# Designing a minibinder against YoeB

The target is a putative bacterial mRNA interferase, YoeB. The binding site takes in its N-terminal strand, the helices beside it and a nearby turn between strands.

Target sequence: MRILKLTLNAKQDLAHWKQTDNQRYEKIKRMLEQICISPKTGIGKPEALKYEWSGYWSRRIDKKNRLVYRFDDDFIYLAQAKGHYPSPPDELTLEDHDFNNSGNKISISK

Starting binder, 74 residues: MNYSKRARIYIKVFKQVIKHPKASKQMKRIARKALKLVKAGKPIPESFGILPIYGDDKIDVYIKGELLTLPKNQ

Predicted complex (target, then binder):
């Protein structure tokens, strides 16, 4: 079972749902539990993304919203939990560069 | 010590839950079971409802929908 890590954007998206739509927030938490157990299978029609999003996966929260994440052997890196447009690669690419180069994970300290 | 990075993190998290004064009896019971499984290299069942979320300076741990916030290196 992998451990969930959040980008700042994903944290803001989750806070949005917690404040505005608790039923959706609870659904997203259940989806995240399943992602941590099995990142490629489960609820929300998991899909490997391509091109500028290569290495990322998507799951459908609803018609307008997606979970977007990548993973390694230890972590799930949640990049967004509220999606109404395609994220430009530079947003998620910046997050990847931070993950890849900041001492193994998004740790600000330590 | 043959623990993976994620297993070492889980061990630290579950030890903190077990001793936490605000953790419910159910949270502590599940954390003890999960700690034993992780140390034995066995998977944690989905039915435990465990979701640890790494924040900036804290770790939020949901166990069966109950939330405990743990300090991260503080």
């Amino acid at each position: 079972m992998r451990i969930l890590k959040l980008t700042l954007n994903a944290k803001q998206d989750l806070a949005h749902w917690k404040q505005t739509d608790n039923q959706r927030y609870e659904k997203i938490k259940r989806m995240l539990e399943q992602i941590c157990i099995s990142p490629k299978t489960g609820i929300g029609k998991p899909e490997a993304l391509k091109y500028e999003w290569s290495g990322y996966w998507s799951r459908r929260i609803d018609k307008k919203n997606r979970l977007v994440y990548r993973f390694d052997d230890d972590f799930i890196y949640l990049a967004q939990a509220k999606g109404h447009y395609p994220s430009p690669p530079d947003e998620l690419t910046l997050e990847d560069h931070d993950f890849n180069n900041s001492g193994n994970k998004i740790s600000i300290s330590k | 010590m043959n623990y993976s990075k994620r297993a070492r993190i889980y061990i630290k998290v579950f030890k903190q839950v077990i001793k936490h004064p605000k953790a419910s009896k159910q949270m502590k019971r599940i954390a003890r079971k999960a700690l034993k499984l992780v140390k034995a290299g066995k998977p944690i069942p989905e039915s435990f409802g465990i979701l640890p979320i790494y924040g900036d300076d804290k770790i939020d741990v949901y166990i069966k929908g109950e939330l405990l916030t743990l300090p991260k290196n503080q």

All structures and binding effects described here are computed, and none has been measured. Each candidate is made from the best design so far, called the parent, and compared with it. Substitutions are always in the binder.

## 1. L51H and Y54V

Both positions lie in the binder's first strand. L51 rests against target L4, K29, L32 and E33, while Y54 touches target I3 and K5 and pairs its backbone with L4. The candidate scores about level with the parent, which is kept. H51 contacts target M1 and E33, and V54 gives up I3 but adds a backbone hydrogen bond to target L6. Gains and losses may cancel.

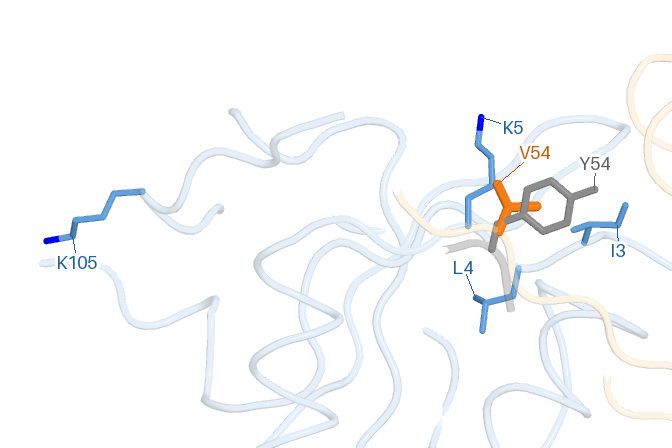
Y54V, with the old side chain in gray, the new one in orange, and target I3, L4, K5 and K105 in blue. Here and below, any dashes link polar atoms that lie close in one sampled model; the text follows the consensus of the predictions, so the two can differ.

## 2. Y54F

This substitution removes the hydroxyl from the ring lying against target I3 and K5. The modelled interaction gets weaker, so tyrosine stays. F54 cannot be placed reliably, and the parent's contacts show no specific job for the hydroxyl, leaving the loss unexplained.

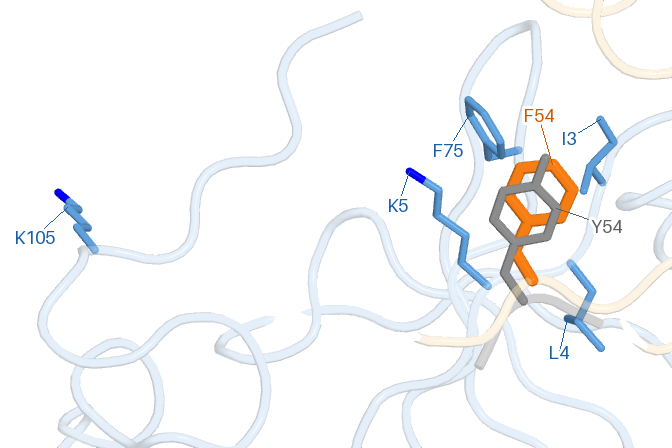
Y54F beside target I3, L4, K5 and F75.

## 3. R6T

R6, in the binder's first helix, touches target I3, hydrogen-bonds with D73 and D74, and sits close to the positive charge of target R2. The candidate scores above the parent and replaces it. T6 lies against target R2 and I3 and hydrogen-bonds to D74. Relief of charge repulsion is a plausible reason, as is the smaller side chain.

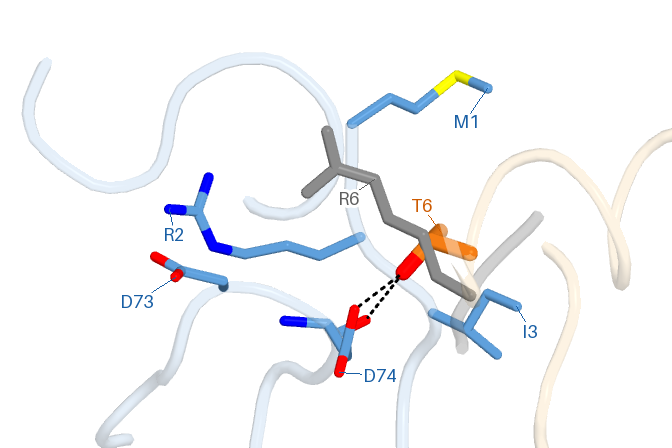
R6T with target R2, I3, D73 and D74.

## 4. Y62I

From the binder's second strand, Y62 hydrogen-bonds to target Y25 and leans on K29. Isoleucine is predicted to destabilize the complex and is dropped. I62 only grazes target K29, the Y25 bond is gone, and binder L51 also loses touch with K29. A short, branched side chain probably lacks the ring's reach toward this helix.

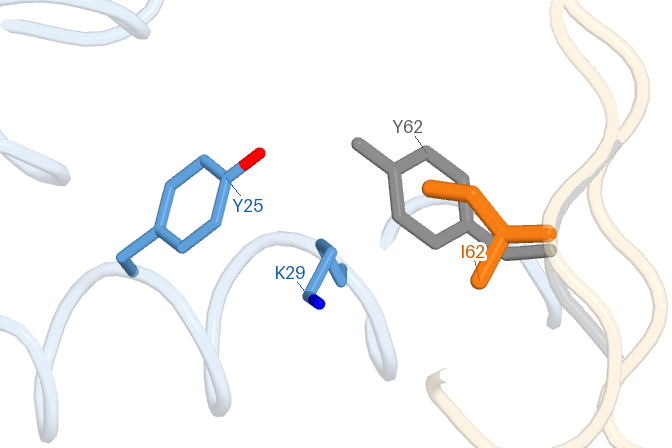
Y62I opposite target Y25 and K29.

## 5. I9L

Binder I9, which meets target I3 from the first helix, becomes its isomer leucine. The result scores below the parent, and I9 stays. L9 still meets I3, so the contacts do not explain the difference, though the shifted branch point may alter the fit.

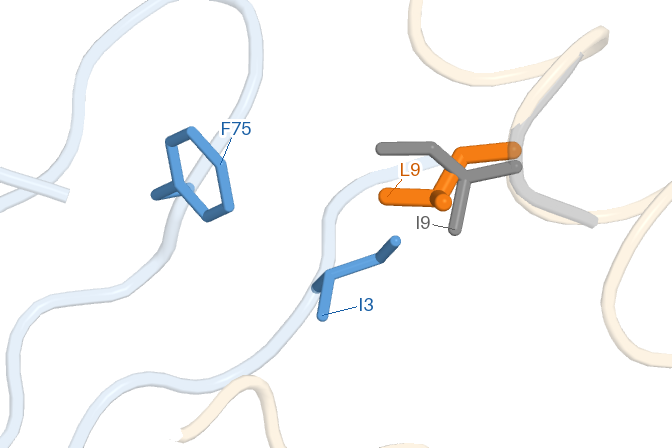
I9L near target I3 and F75.

## 6. E46K and L51R

The binder's loop residue E46 hydrogen-bonds to target Q34 and touches I37, while L51 sits among target L4, K29, L32 and E33. With both made positive, the modelled interaction gets much weaker, and the pair is discarded. Neither new residue has a dependable position. Arginine may be unwelcome beside the target's leucines and K29, but its effect cannot be separated from that of E46K.

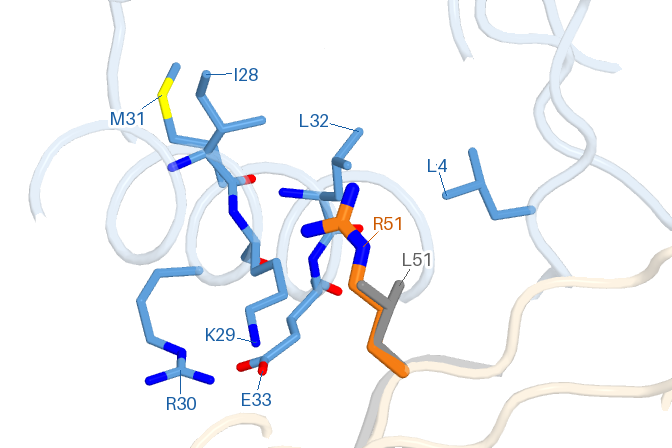
L51R laid onto the parent's pose, with target L4, K29, L32 and E33.

## 7. L51K and Y62W

Lysine replaces the leucine facing target L4 and L32, and tryptophan replaces the tyrosine that reaches target Y25 and K29. This candidate scores far below the parent and is set aside. The placement of both residues is uncertain. Charge on a hydrophobic patch, an oversized ring, or both could be responsible.

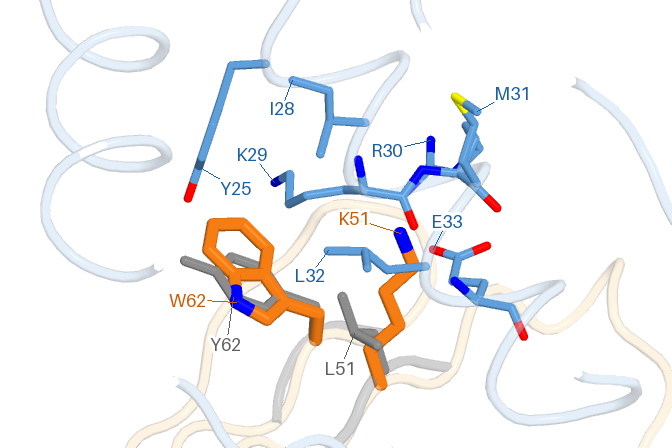
L51K and Y62W laid onto the parent's pose, with target Y25, K29, L32 and E33.

## 8. E46D and Y54H

In the parent, E46 contacts target Q34 and I37, and Y54 lies across target I3, K5 and F75. Together the substitutions are predicted to destabilize the complex greatly, and neither is kept. The shorter D46 loses the Q34 hydrogen bond and only skims the target helix, whereas H54 retains the tyrosine's contacts. The cost may come from poor reach at 46 or a more polar ring at 54.

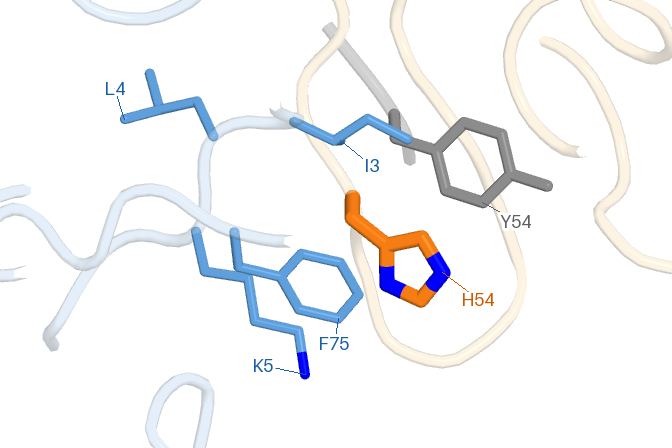
Y54H against target I3, L4, K5 and F75.

## 9. T6W and Y54F

Binder T6 touches target R2 and I3 and bonds to D74, and Y54 covers target I3, K5 and F75. The modelled interaction becomes far weaker, so the parent stands. No trustworthy geometry emerges for either residue. Y54F alone is already unfavorable in candidate 2, and the larger drop here suggests that tryptophan adds crowding.

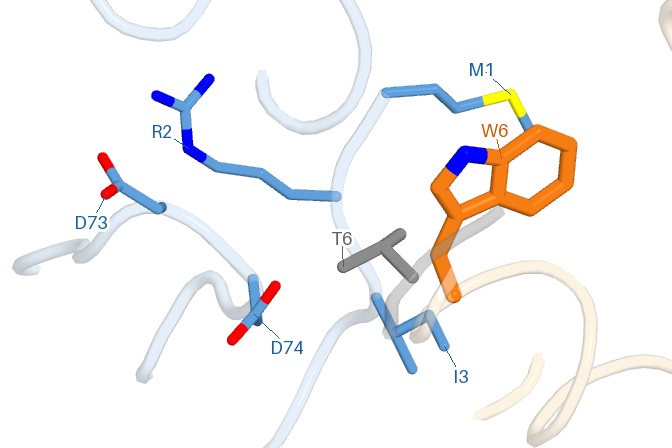
T6W with target R2, I3, D73 and D74.

## 10. T6A

Alanine trims binder position 6 to a methyl group, removing the hydroxyl that bonds to target D74. The candidate scores far above the parent and is carried forward. A6 touches target I3 and D74, and the backbones of binder K5 and A6 both hydrogen-bond to D74. A small side chain probably lets the start of the helix settle against the aspartate, whose negative charge suits the free backbone NH groups there.

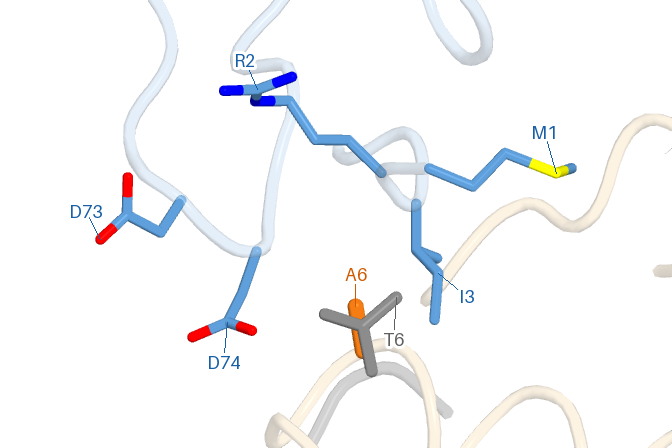
T6A beside target R2, I3, D73 and D74.

## 11. A6M

A long, flexible methionine takes the place of the alanine next to target I3 and D74. It is predicted to destabilize the complex severely, and alanine stays. M6 still touches both residues, but the backbone bonds to D74 disappear, and binder K5 loses contact with target D74 and F75. The extra bulk seems to push the helix away.

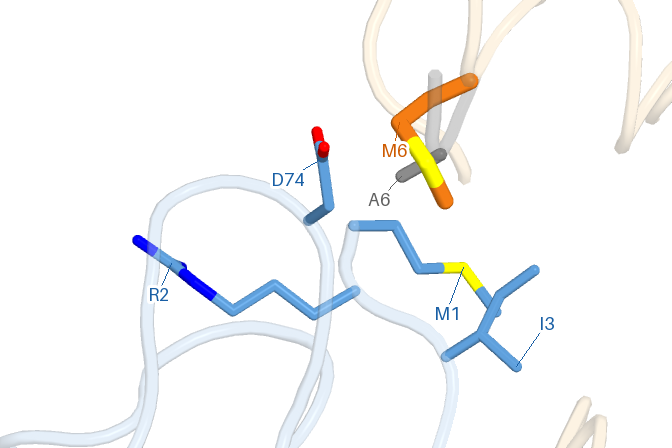
A6M near target M1, R2, I3 and D74.

## 12. S4Y and E46P

Both are binder loop positions: S4 just brushes target D74, and E46 hydrogen-bonds to target Q34. The pair scores far below the parent and is dropped. Y4 remains marginal to the interface, while P46 trades Q34 for target I37. Proline may distort the loop, although a cost from the tyrosine cannot be excluded.

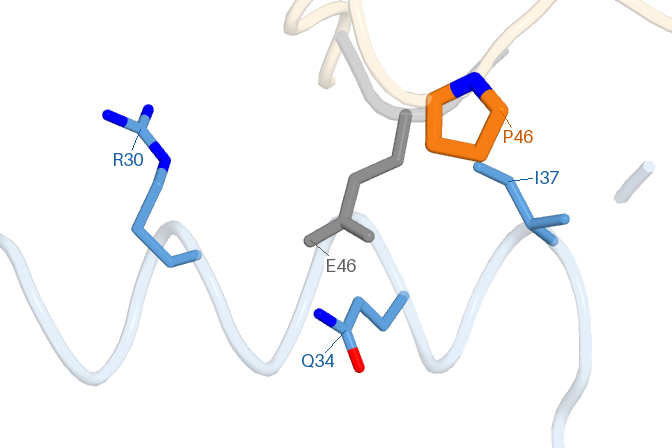
E46P alongside target R30, Q34 and I37.

## 13. P45S and L51P

Binder P45 makes only glancing contact with target I37 from its loop, whereas L51 nestles against target L4, K29, L32 and E33. The modelled interaction weakens sharply, and the parent is retained. The new residues cannot be located with confidence. Proline lacks a backbone NH and generally disrupts strands, making L51P the likelier cause, though it is not tested alone.

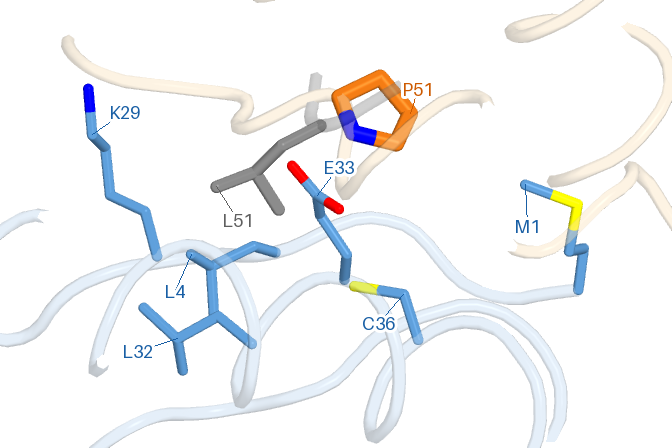
L51P laid onto the parent's pose, with target L4, K29, L32 and E33.

## 14. Y10L and P52V

Y10, on the binder's first helix, spans target M1, R2 and I3 and bonds to the R2 backbone. P52, in the first strand, touches target I3 and pairs with the L4 backbone. The substitutions are predicted to stabilize the complex, and both enter the parent.

L10 and V52 each contact target M1 and I3, and the L4 pairing persists. Binder I50 regains target M1 and binder D56 regains a salt bridge to target K11, although L51 loses K29. Valine's preference for strands and a snugger hydrophobic cluster may both help, but neither substitution can be credited alone.

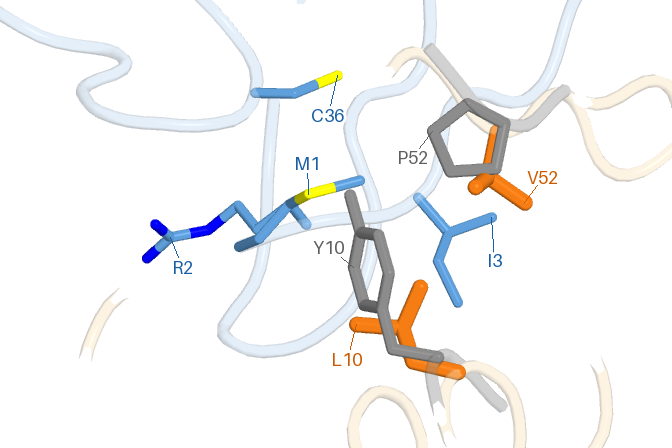
Y10L and P52V around target M1, R2, I3 and C36.

## 15. Y62F

In this parent, Y62 rests on target K29 without bonding to Y25. Removing its hydroxyl leaves the modelled interaction essentially unchanged, and tyrosine is kept. F62 holds the K29 contact, which suggests, alongside Y62I, that the ring is the useful part.

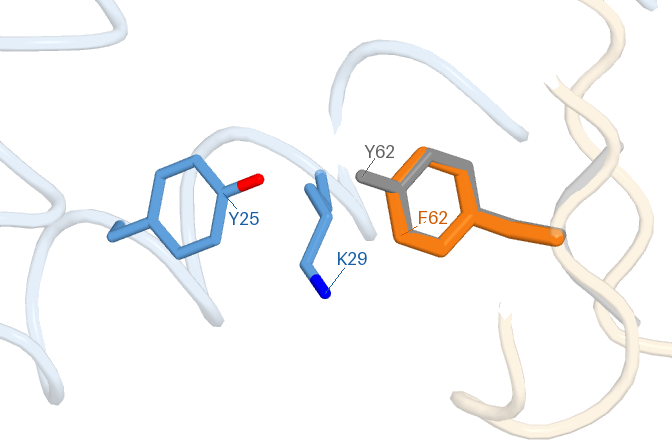
Y62F facing target Y25 and K29.

## 16. A6V

Binder A6 sits against target D74 and bonds to it through the backbone. With valine there, the candidate scores below the parent and is not adopted. V6 keeps that bond and touches target I3, but binder K5 loses its bond to D74 and binder I9 loses target F75. Even modest added bulk appears to shift the helix.

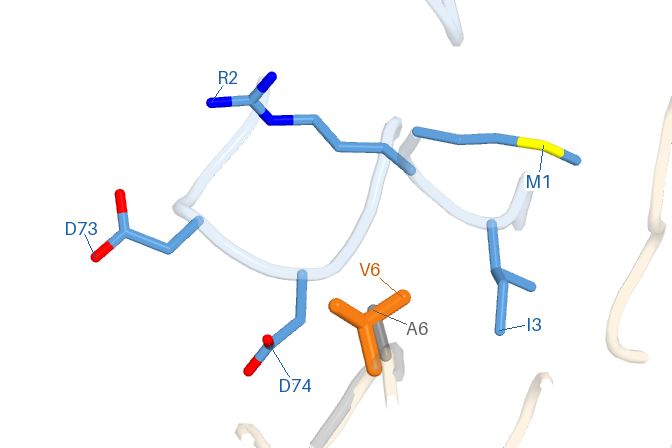
A6V with target R2, I3, D73 and D74.

## 17. L10R

Arginine replaces the binder leucine that covers target M1 and I3. The modelled interaction gets much weaker, so L10 remains. R10 keeps both contacts and adds a hydrogen bond to the M1 backbone, while binder Y54 loses target F75. The new bond probably cannot repay the cost of putting charge in a hydrophobic cluster near target R2.

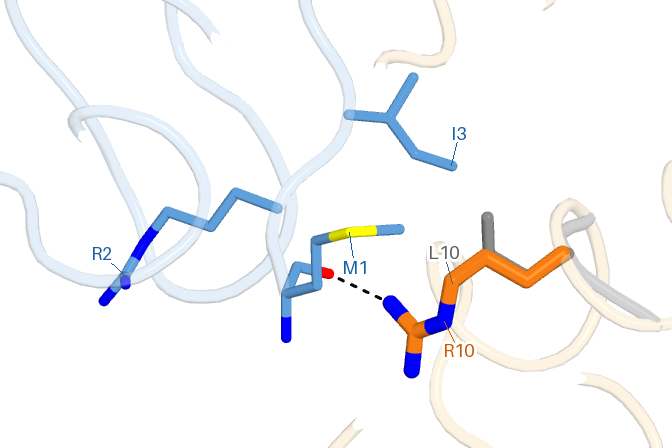
L10R with target M1, R2 and I3, the parent laid onto the candidate's pose.

## 18. K5Y and E46T

Binder K5 touches target D74 and F75 and bonds to D74 through its backbone, and E46 bonds to target Q34. The candidate scores about the same as the parent, which stays. Y5 preserves the backbone bond and the F75 contact, while T46 touches target Q34 and I37 without a hydrogen bond. Both positions may be tolerant, unless opposing effects cancel.

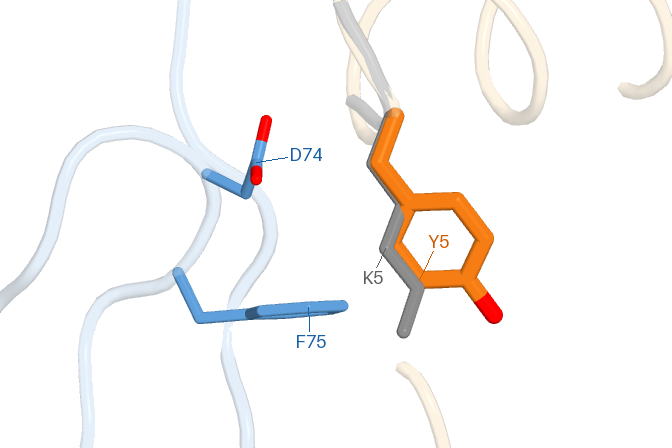
K5Y next to target D74 and F75.

## 19. E46F

Phenylalanine replaces the loop glutamate that bonds to target Q34. Predicted stability hardly moves, and the parent is kept. F46 spreads over target E33, Q34 and I37, so added packing may make up for the missing hydrogen bond.

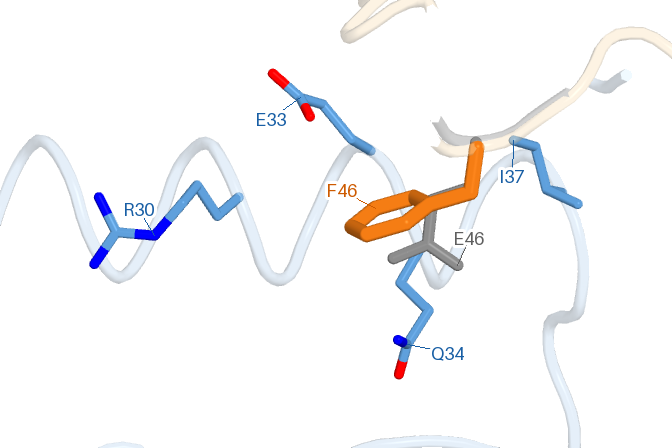
E46F along target R30, E33, Q34 and I37.

## The final design

The best design is candidate 14. It carries R6A (reached through threonine), Y10L and P52V, scores far above the starting binder, and has a confidently predicted interface.

Final sequence: MNYSKAARILIKVFKQVIKHPKASKQMKRIARKALKLVKAGKPIPESFGILVIYGDDKIDVYIKGELLTLPKNQ

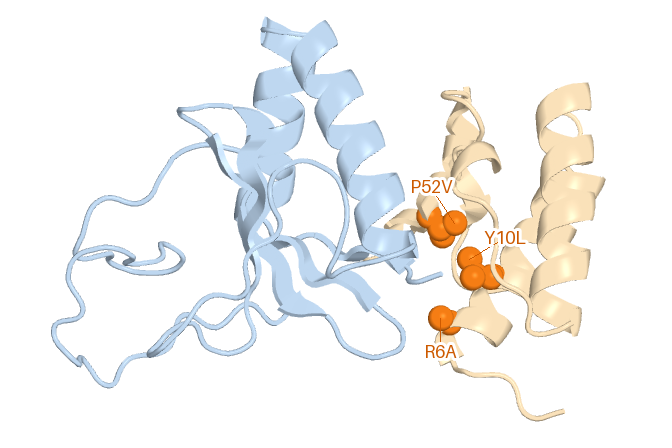
The final complex, with the target in pale blue, the binder in pale orange, and side chains that differ from the start as orange spheres.

## What this target wants from a binder

The predictions favor a binder strand that pairs with the backbone of target L4, here through V52 and Y54, with hydrophobic side chains around it. Binder I9, L10, I44, I50 and V52 together cover target M1 and I3. Binder L51 and I53 extend the cover over target L4, L6 and L32, and D56 adds a salt bridge to target K11.

The clearest preference is for a small residue at binder position 6. Alanine, with the helix backbone bonded to target D74, scores above threonine, valine and methionine. Isoleucine is favored over leucine at 9, leucine over arginine at 10, and tyrosine or phenylalanine at 62, against target K29. Tyrosine is the safest choice at 54, although valine holds level when paired with L51H. Position 46 accepts phenylalanine, and also threonine in combination with K5Y.

The predictions argue against bulk at 6 and positive charge at 10. Lysine, arginine or proline at 51, aspartate or proline at 46, and histidine at 54 also look risky, but that evidence comes only from paired substitutions.